# Minibinder design against ribonuclease VapC

The target is ribonuclease VapC from Actinomycetes.

Target sequence: MRLVLDASVLIAWLDPEDAHHEQVLHALNGAAREEWAISSLTLAEVMTRAAADEERFAALGEAIADLELVVLPVDDGDAESLARLRSVSGLRMPDCCVLLTASAHGGRILSTDAQLVRRAGDLGLDARLP

Starting binder sequence: QLTEKQKLKIARYLANIQVREFLSKNPNASDEEAEALLASIFSEVGLDLEKVMPTESERESRISSLR

Co-folded model of the target and the binder:
Amino acid sequence: MRLVLDASVLIAWLDPEDAHHEQVLHALNGAAREEWAISSLTLAEVMTRAAADEERFAALGEAIADLELVVLPVDDGDAESLARLRSVSGLRMPDCCVLLTASAHGGRILSTDAQLVRRAGDLGLDARLP
Amino acid sequence: QLTEKQKLKIARYLANIQVREFLSKNPNASDEEAEALLASIFSEVGLDLEKVMPTESERESRISSLR
């Protein structure tokens, strides 16, 4: 069983001041028996947000390495699928990569973004708020 | 039912959630306090921390990585 995390979950986990920090910790504690996975684009998105703070960037890199998260690729064969997901969902491209990861590789999505969760549900994907 | 490899993975996930949060909220916590929590997490999954990480150096290194 696979749990696909988006950028919002990773950020909320690593930032104790995030409004969703406690809810995300609770959800991750309950999901420890699942295989945690992220899109390579989610990883890039999270690292980009942390890049302005060298200490946070290093801490994030260490946390990701320590978890041994499954990082799932997005390649040139995915371009048509991403375009269709963007057209149907109206979500930003990084969010479409989360939908693609779950649909192509299986698993349920965990995200603090209610619009992402709603749109995933409209597409028949299993997505949940923490 | 769970293999030892699966138990180790679960324990690493839980340590990254619980021990890291404990150390974040208690920055002056001793390595002994953090190790006690880590041992408790391993025990809940059915692992013995001292068998998995038999040297103090390994356990200290793990705690340091979670700070």
């Amino acid at each position: 069983m696979r749990l696909v995390l988006d950028a919002s979950v990773l950020i909320a986990w690593l930032d104790p001041e995030d409004a969703h920090h406690e809810q995300v910790l609770h959800a991750l504690n309950g999901a420890a028996r699942e295989e945690w996975a992220i899109s390579s684009l989610t990883l890039a998105e999270v690292m980009t947000r942390a890049a302005a703070d060298e200490e946070r960037f290093a801490a994030l890199g260490e946390a990701i390495a320590d978890l041994e998260l499954v990082v799932l690729p997005v390649d040139d064969g995915d371009a048509e699928s991403l375009a269709r997901l963007r057209s149907v969902s109206g979500l930003r491209m990084p969010d479409c990569c989360v939908l693609l990861t779950a649909s192509a590789h299986g698993g349920r999505i965990l995200s603090t973004d209610a619009q992402l969760v709603r749109r995933a549900g409209d597409l028949g994907l299993d997505a949940r708020l923490p | 039912q769970l293999t030892e490899k699966q138990k180790l993975k679960i324990a690493r996930y839980l340590a990254n959630i619980q021990v890291r949060e404990f150390l974040s909220k208690n920055p002056n916590a001793s390595d002994e306090e953090a190790e006690a929590l880590l041992a408790s997490i391993f025990s809940e999954v059915g692992l013995d921390l001292e068998k998995v990480m038999p040297t103090e150096s390994e356990r200290e290194s793990r705690i340091s990585s979670l700070r």

All structures and binding outcomes here are computer predictions, not measurements.

## Round 1

The starting binder is the initial template, the running best against which a variant is compared. The replacement is tyrosine 13 to arginine, in the first helix. The tyrosine rests against target Ala32, Trp36 and Leu67 and hydrogen-bonds to the Trp36 backbone.

This is expected to improve binding greatly, and the variant becomes the template. The arginine still touches target Ala32 and Trp36 but hydrogen-bonds to the backbone of Ala32, Glu34, Leu67 and Glu68. Its branched, positive tip probably suits exposed carbonyl oxygens better than a single hydroxyl does.

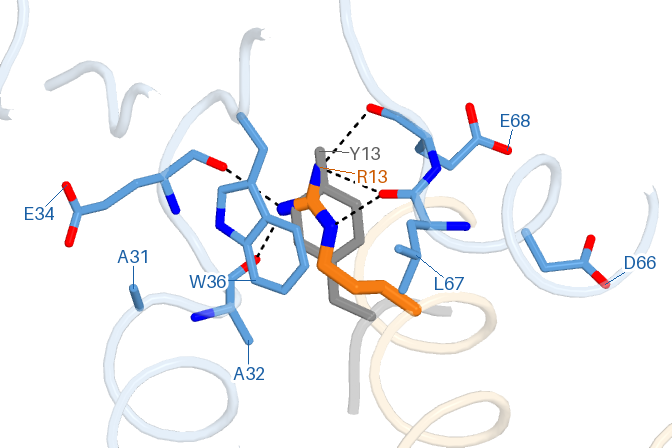
Tyrosine 13 (gray) to arginine (orange), with target residues including Ala32, Glu34, Trp36, Leu67 and Glu68 in blue. Dashes in these pictures mark polar contacts in a single prediction; the text follows the consensus of the predictions, so the two can differ.

## Round 2

The replacements are lysine 9 to arginine, asparagine 16 to glutamine, isoleucine 17 to proline and arginine 62 to lysine. On the target, the lysine touches Glu68, the asparagine Trp13, Ala63 and Asp66, and the isoleucine Trp36 and Leu67. The arginine forms a salt bridge with Asp66.

Set against the template, the variant's predicted binding is far inferior, and it is dropped. No reliable bound structure emerges. Proline, which disrupts helices, is a plausible culprit but is not tested alone.

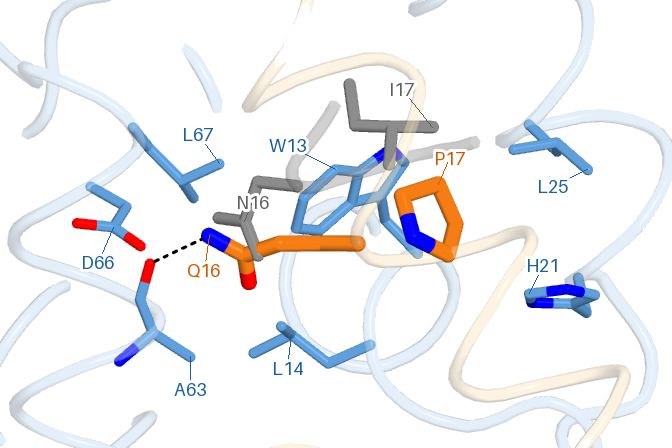
Asparagine 16 to glutamine and isoleucine 17 to proline, with target Trp13, Leu25, Asp66 and Leu67.

## Round 3

Lysine 9 to arginine is now the only replacement. The lysine lies against target Glu68.

The prediction is that this weakens binding, so the template stands. The arginine keeps the charge and the Glu68 contact, while binder Leu14 loses target Asn29. These small differences do not clearly explain the result.

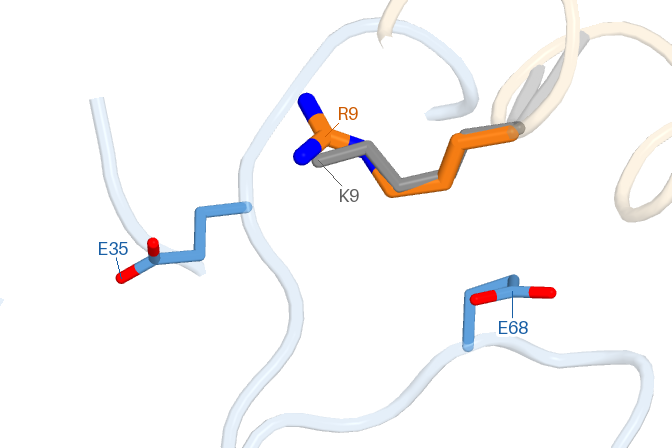
Lysine 9 to arginine, with target Glu35 and Glu68.

## Round 4

The replacement is arginine 20 to methionine, at a first-helix position touching target Ala63.

It is expected to weaken binding sharply and is not kept. The methionine finds no lasting partner, and binder Ile17 shifts from target Leu67 to Leu28. The arginine's reach, or its charge near an acidic part of the target, may help seat the helix.

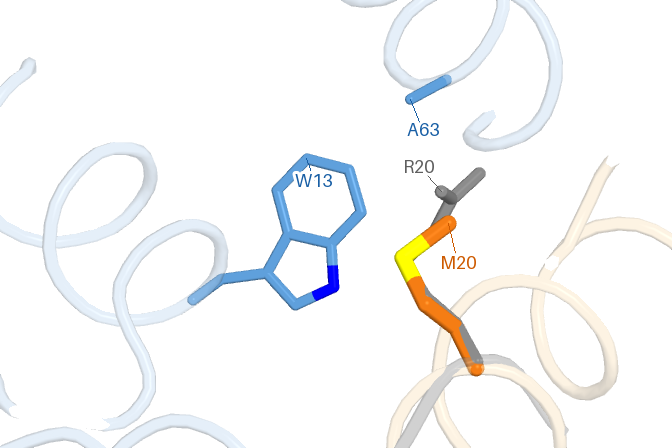
Arginine 20 to methionine, with target Trp13 and Ala63.

## Round 5

This round changes asparagine 16 to lysine, phenylalanine 22 to leucine, glutamate 35 to tyrosine and leucine 66 to arginine. Only the asparagine has stable target contacts, touching Trp13 and Asp66 and hydrogen-bonding to the Ala63 backbone.

Compared with the template, modelled binding is much poorer, and the variant is discarded. The lysine forms a salt bridge with target Asp66 but gives up Trp13 and Ala63, and binder Arg62 loses its own bridge to Asp66. The other replacements stay off the interface, though they could disturb the binder's fold.

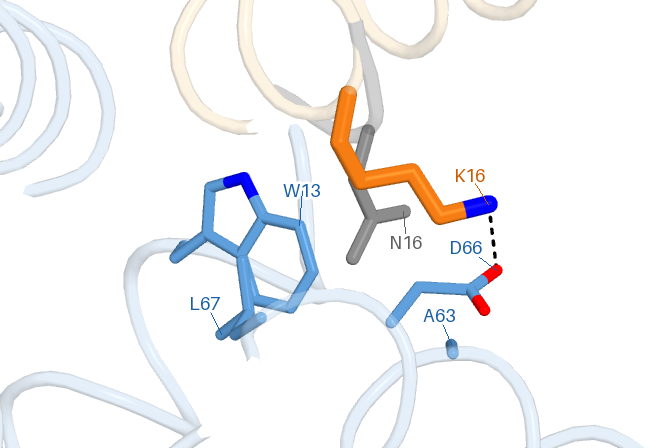
Asparagine 16 to lysine, with target Trp13, Ala63, Asp66 and Leu67.

## Round 6

The replacements are lysine 9 to leucine, arginine 12 to histidine, arginine 13 to tyrosine and glutamate 21 to glycine. Binder Lys9 and Arg12 meet target Glu68, the latter through a salt bridge. Binder Arg13 holds the target backbone, and Glu21 contacts target His21 and Leu25.

The predicted effect is much weaker binding, and the template is retained. The variant cannot be placed on the target with confidence. Undoing round 1 probably contributes, as may the loss of positive charge near target Glu68.

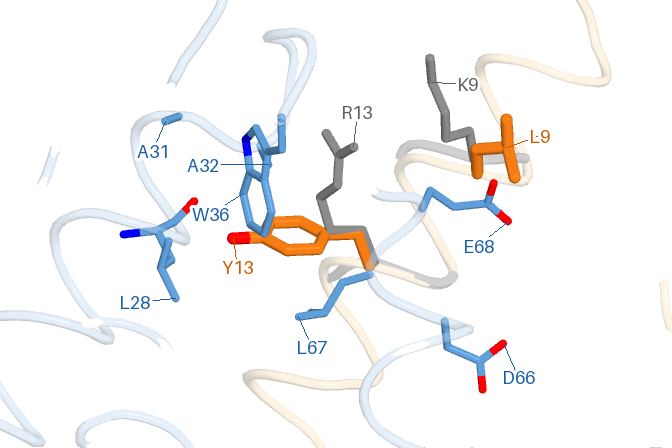
Arginine 13 to tyrosine and lysine 9 to leucine, overlaid on the template's pose, with target Ala32, Trp36 and Glu68.

## Round 7

This variant combines lysine 9 to leucine, isoleucine 10 to leucine and serine 24 to glycine. The lysine touches target Glu68, the isoleucine sits against Ala32 and Arg33, and the serine grazes Pro16.

The combination is expected to weaken binding severely and is set aside. Its binding position is uncertain. Lost charge, altered side-chain shape and a helix-loosening glycine are all possible causes.

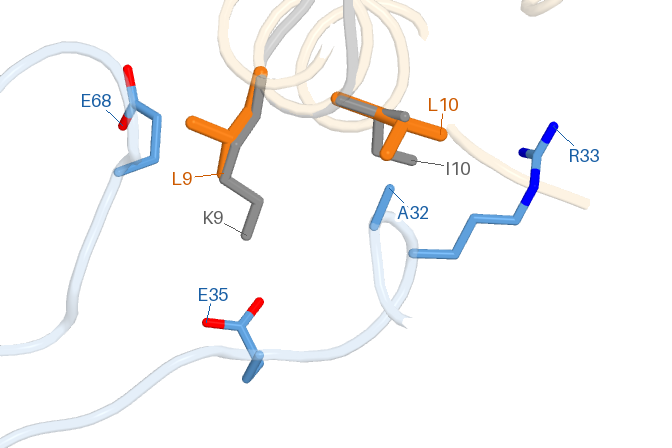
Lysine 9 and isoleucine 10 to leucine, overlaid on the template's pose, with target Ala32, Arg33 and Glu68.

## Round 8

The replacement is arginine 20 to isoleucine, again at the position touching target Ala63.

Against the template, computed binding is far inferior, so the arginine stays. The isoleucine only brushes target Trp13, and contacts rearrange along the helix, with binder Leu14 losing target Asn29 and binder Asn16 losing target Asp66. Together with round 4, this suggests that a hydrophobic side chain cannot stand in for this long, charged one.

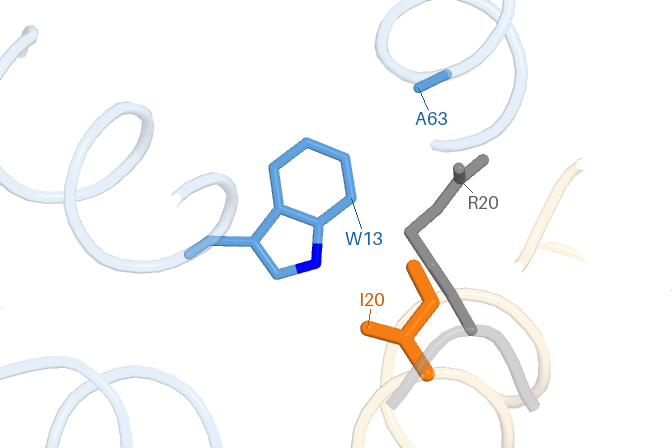
Arginine 20 to isoleucine, with target Trp13 and Ala63.

## Round 9

The replacements are leucine 2 to tyrosine, leucine 14 to phenylalanine, isoleucine 17 to valine and glutamate 21 to isoleucine. In that order, the old residues graze target Arg33, lie against Asn29 and Ala32, touch Trp36 and Leu67, and contact His21 and Leu25.

The computed estimate is that binding weakens greatly, and the template is unchanged. No dependable complex is obtained. Resizing neighboring hydrophobic side chains may spoil the fit, but no single replacement can be blamed.

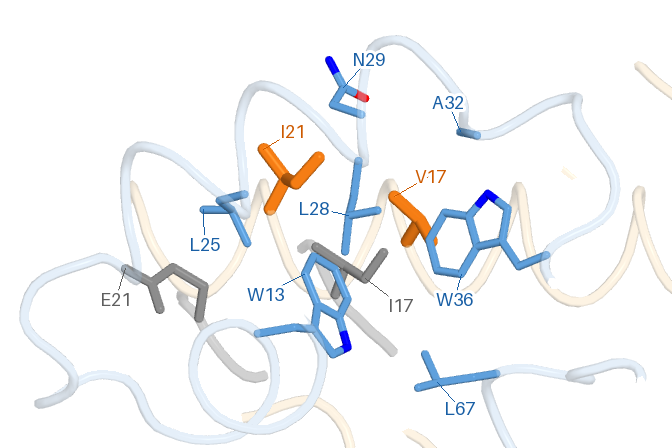
Isoleucine 17 to valine and glutamate 21 to isoleucine, with target Leu25, Trp36 and Leu67.

## Round 10

This round changes asparagine 16 to glutamine, asparagine 28 to aspartate and arginine 62 to tyrosine. Binder Asn16 contacts target Trp13, Ala63 and Asp66. Binder Asn28 sits in a loop off the interface, and Arg62, in the third helix, pairs with target Asp66.

These replacements are expected to improve binding, and all enter the template. The glutamine hydrogen-bonds to target Trp13 and Asp66 and touches Ala63 and Leu67. The tyrosine also hydrogen-bonds to Asp66, while the aspartate makes no lasting contact. Binder Ile17 moves from target Trp36 and Leu67 toward Leu25. Glutamine's extra reach may help span this patch, though the credit belongs to the set.

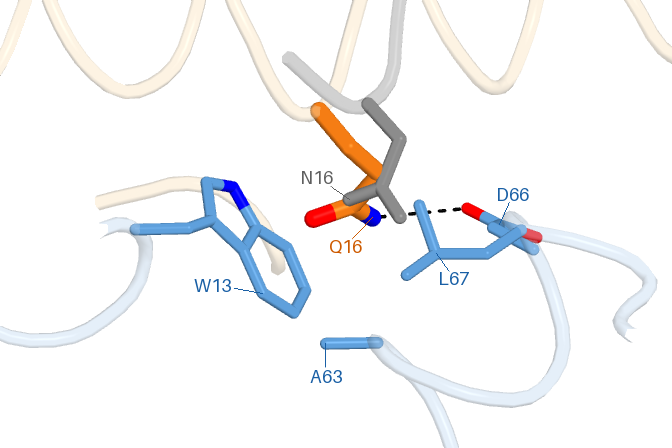
Asparagine 16 to glutamine, with target Trp13, Ala63, Asp66 and Leu67.

## Round 11

The replacements are glutamine 1 to methionine, leucine 2 to glutamate, lysine 9 to arginine and isoleucine 10 to threonine. The glutamine has no steady partner, the leucine grazes target Arg33, the lysine touches Glu68, and the isoleucine meets Ala32 and Arg33.

Set against the template, the variant's predicted binding is superior, and it becomes the template. The glutamate forms a salt bridge with target Arg33, and the arginine hydrogen-bonds to that residue's backbone while still touching Glu68. The threonine keeps the isoleucine's partners, and the methionine stays free. A firmer hold on the Arg33 loop may explain the gain. Since binder Arg9 alone fares worse in round 3, it either depends on its new surroundings or is offset by the other replacements.

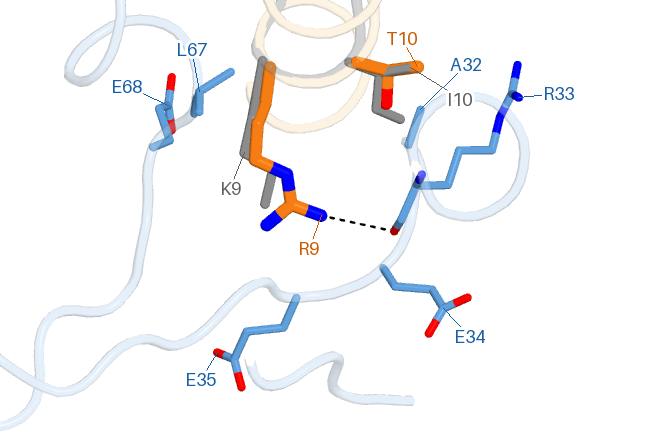
Lysine 9 to arginine and isoleucine 10 to threonine, with target Ala32, Arg33 and Glu68.

## Round 12

This variant carries threonine 10 to glutamine, arginine 12 to asparagine, arginine 13 to glutamine and isoleucine 17 to leucine. The threonine touches target Ala32 and Arg33, and the isoleucine Leu25, Leu28 and Asn29. Binder Arg12 meets target Asp66 and Glu68, while Arg13 grips the target backbone.

Binding is predicted to be much weaker, and the variant is dropped. No convincing bound arrangement appears. Removing both arginines plausibly costs charge pairing and hydrogen bonds, though the other replacements may contribute.

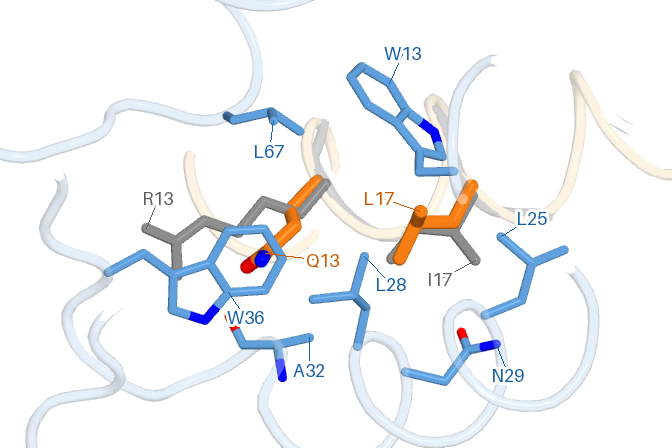
Arginine 13 to glutamine and isoleucine 17 to leucine, overlaid on the template's pose, with target Leu25, Ala32, Trp36 and Leu67.

## Round 13

The replacement is valine 45 to alanine, in the second helix. The valine makes only glancing contact with target Arg33.

This is expected to leave binding about as it is, so the template keeps valine. The alanine also skims Arg33, and binder Thr10 loses target Ala32. The position seems too peripheral for this trimming to matter.

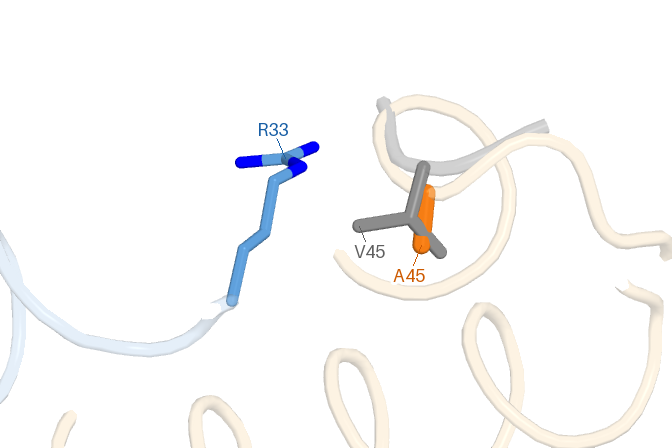
Valine 45 to alanine, with target Arg33.

## Round 14

The replacements are arginine 9 to methionine, arginine 13 to histidine and glutamine 16 to methionine. Binder Arg9 bonds to the backbone of target Arg33, Arg13 to that of Ala32, Glu34, Leu67 and Glu68, and Gln16 to target Trp13 and Asp66.

Next to the template, modelled binding is far inferior, and nothing is carried forward. Binder Met9 lies against target Glu34 and Glu35, and the histidine keeps only the Ala32 backbone bond. Binder Met16 retains target Trp13 and Leu67 but loses Asp66, as do binder Arg12 and Tyr62. The thinner hydrogen-bond network is the probable cause.

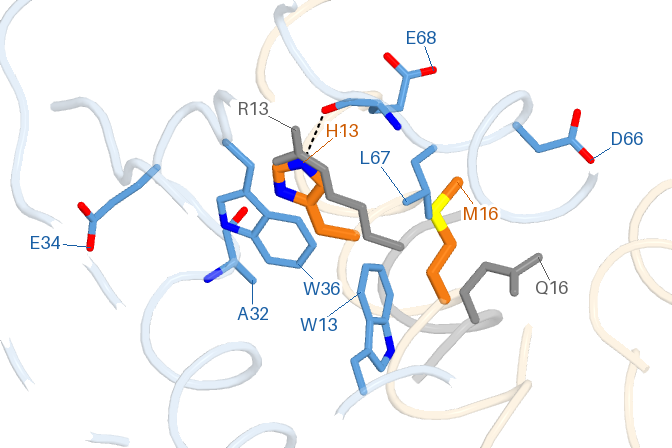
Arginine 13 to histidine and glutamine 16 to methionine, with target Trp13, Ala32, Glu34, Asp66 and Glu68.

## Round 15

The replacement is glutamate 21 to histidine. The glutamate hydrogen-bonds to target His21 and touches Leu25, but sits near the similarly charged Glu22.

The prediction is that binding is essentially unchanged, and the template stays. The histidine preserves both contacts and removes the like-charge pairing, which suggests that this repulsion costs little.

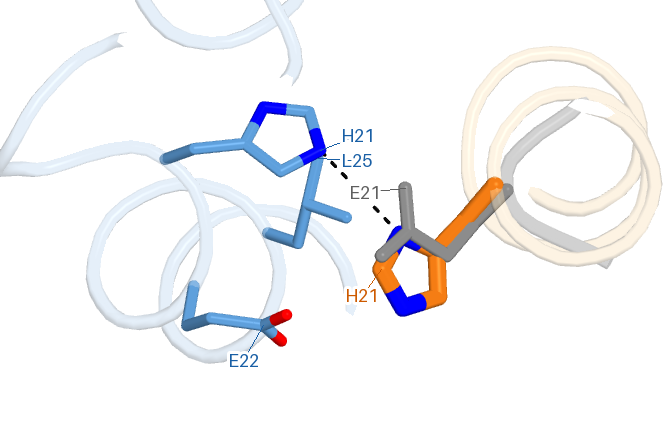
Glutamate 21 to histidine, with target His21, Glu22 and Leu25.

## Round 16

This round changes threonine 10 to glutamate, glutamine 16 to leucine, glutamate 21 to aspartate and glutamate 44 to serine. The threonine touches target Ala32 and Arg33, and the glutamine bonds to Trp13 and Asp66. Binder Glu21 bonds to target His21, and Glu44 grazes target Arg33.

The set is expected to weaken binding substantially and is not kept. Binder Glu10 gains a salt bridge with target Arg33, but binder Arg9 loses its bond there and the serine makes no lasting contact. The leucine touches target Asp66 and Leu67 without hydrogen bonds, and the shorter aspartate misses His21. These losses appear to outweigh the new bridge.

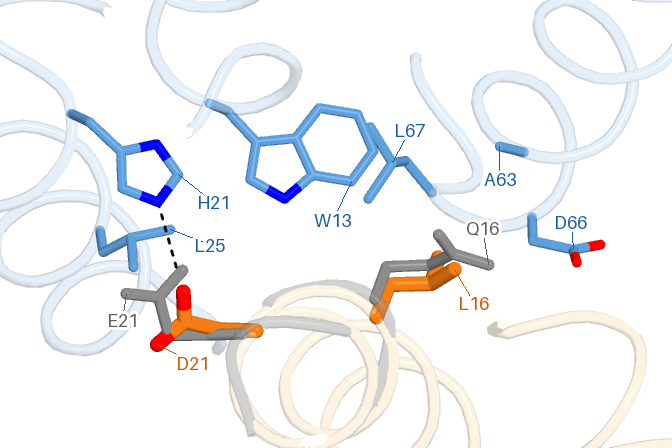
Glutamine 16 to leucine and glutamate 21 to aspartate, with target Trp13, His21, Leu25 and Asp66.

## The best design

The best design is the round 11 variant, which accumulates the replacements of rounds 1, 10 and 11. It has a confidently modelled interface and far better predicted binding than the starting binder.

Final binder sequence: METEKQKLRTARRLAQIQVREFLSKNPDASDEEAEALLASIFSEVGLDLEKVMPTESERESYISSLR

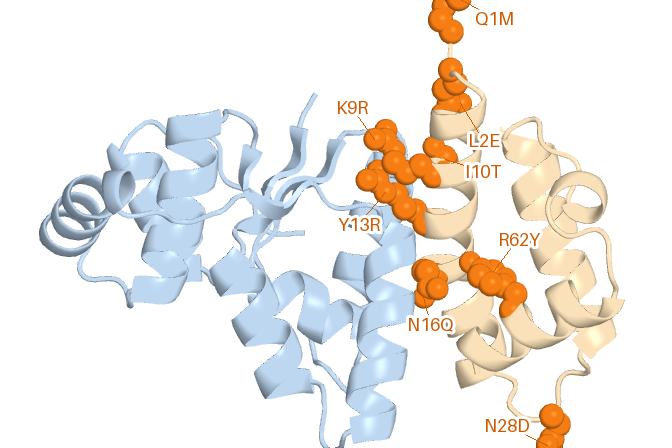
The final complex, with the target pale blue, the binder pale orange and side chains that differ from the start as orange spheres.

## What the target wants

The predictions favor an interface carried by the binder's first helix. The clearest preferences are arginine at position 13, bonding to the target backbone at Ala32, Glu34, Leu67 and Glu68, and arginine over methionine or isoleucine at position 20.

Other preferences rest on combined replacements. Binder Gln16 and Tyr62 offer hydrogen bonds to target Asp66, while binder Glu2, Arg9 and Thr10 surround target Arg33. The best design also retains Arg12 opposite target Glu68, hydrophobic Leu14 and Ile17 along the target's Leu25 to Ala32 stretch, Gln18 bonded to target Asn29 and Lys25 paired with target Glu22. Binder position 21 accepts glutamate or histidine, both of which reach target His21, and position 45 tolerates alanine.

The predictions argue against stripping arginines from the first helix or trading its hydrogen bonds for hydrophobic contact. Proline and glycine in that helix are best avoided too, although they are only tried alongside other replacements.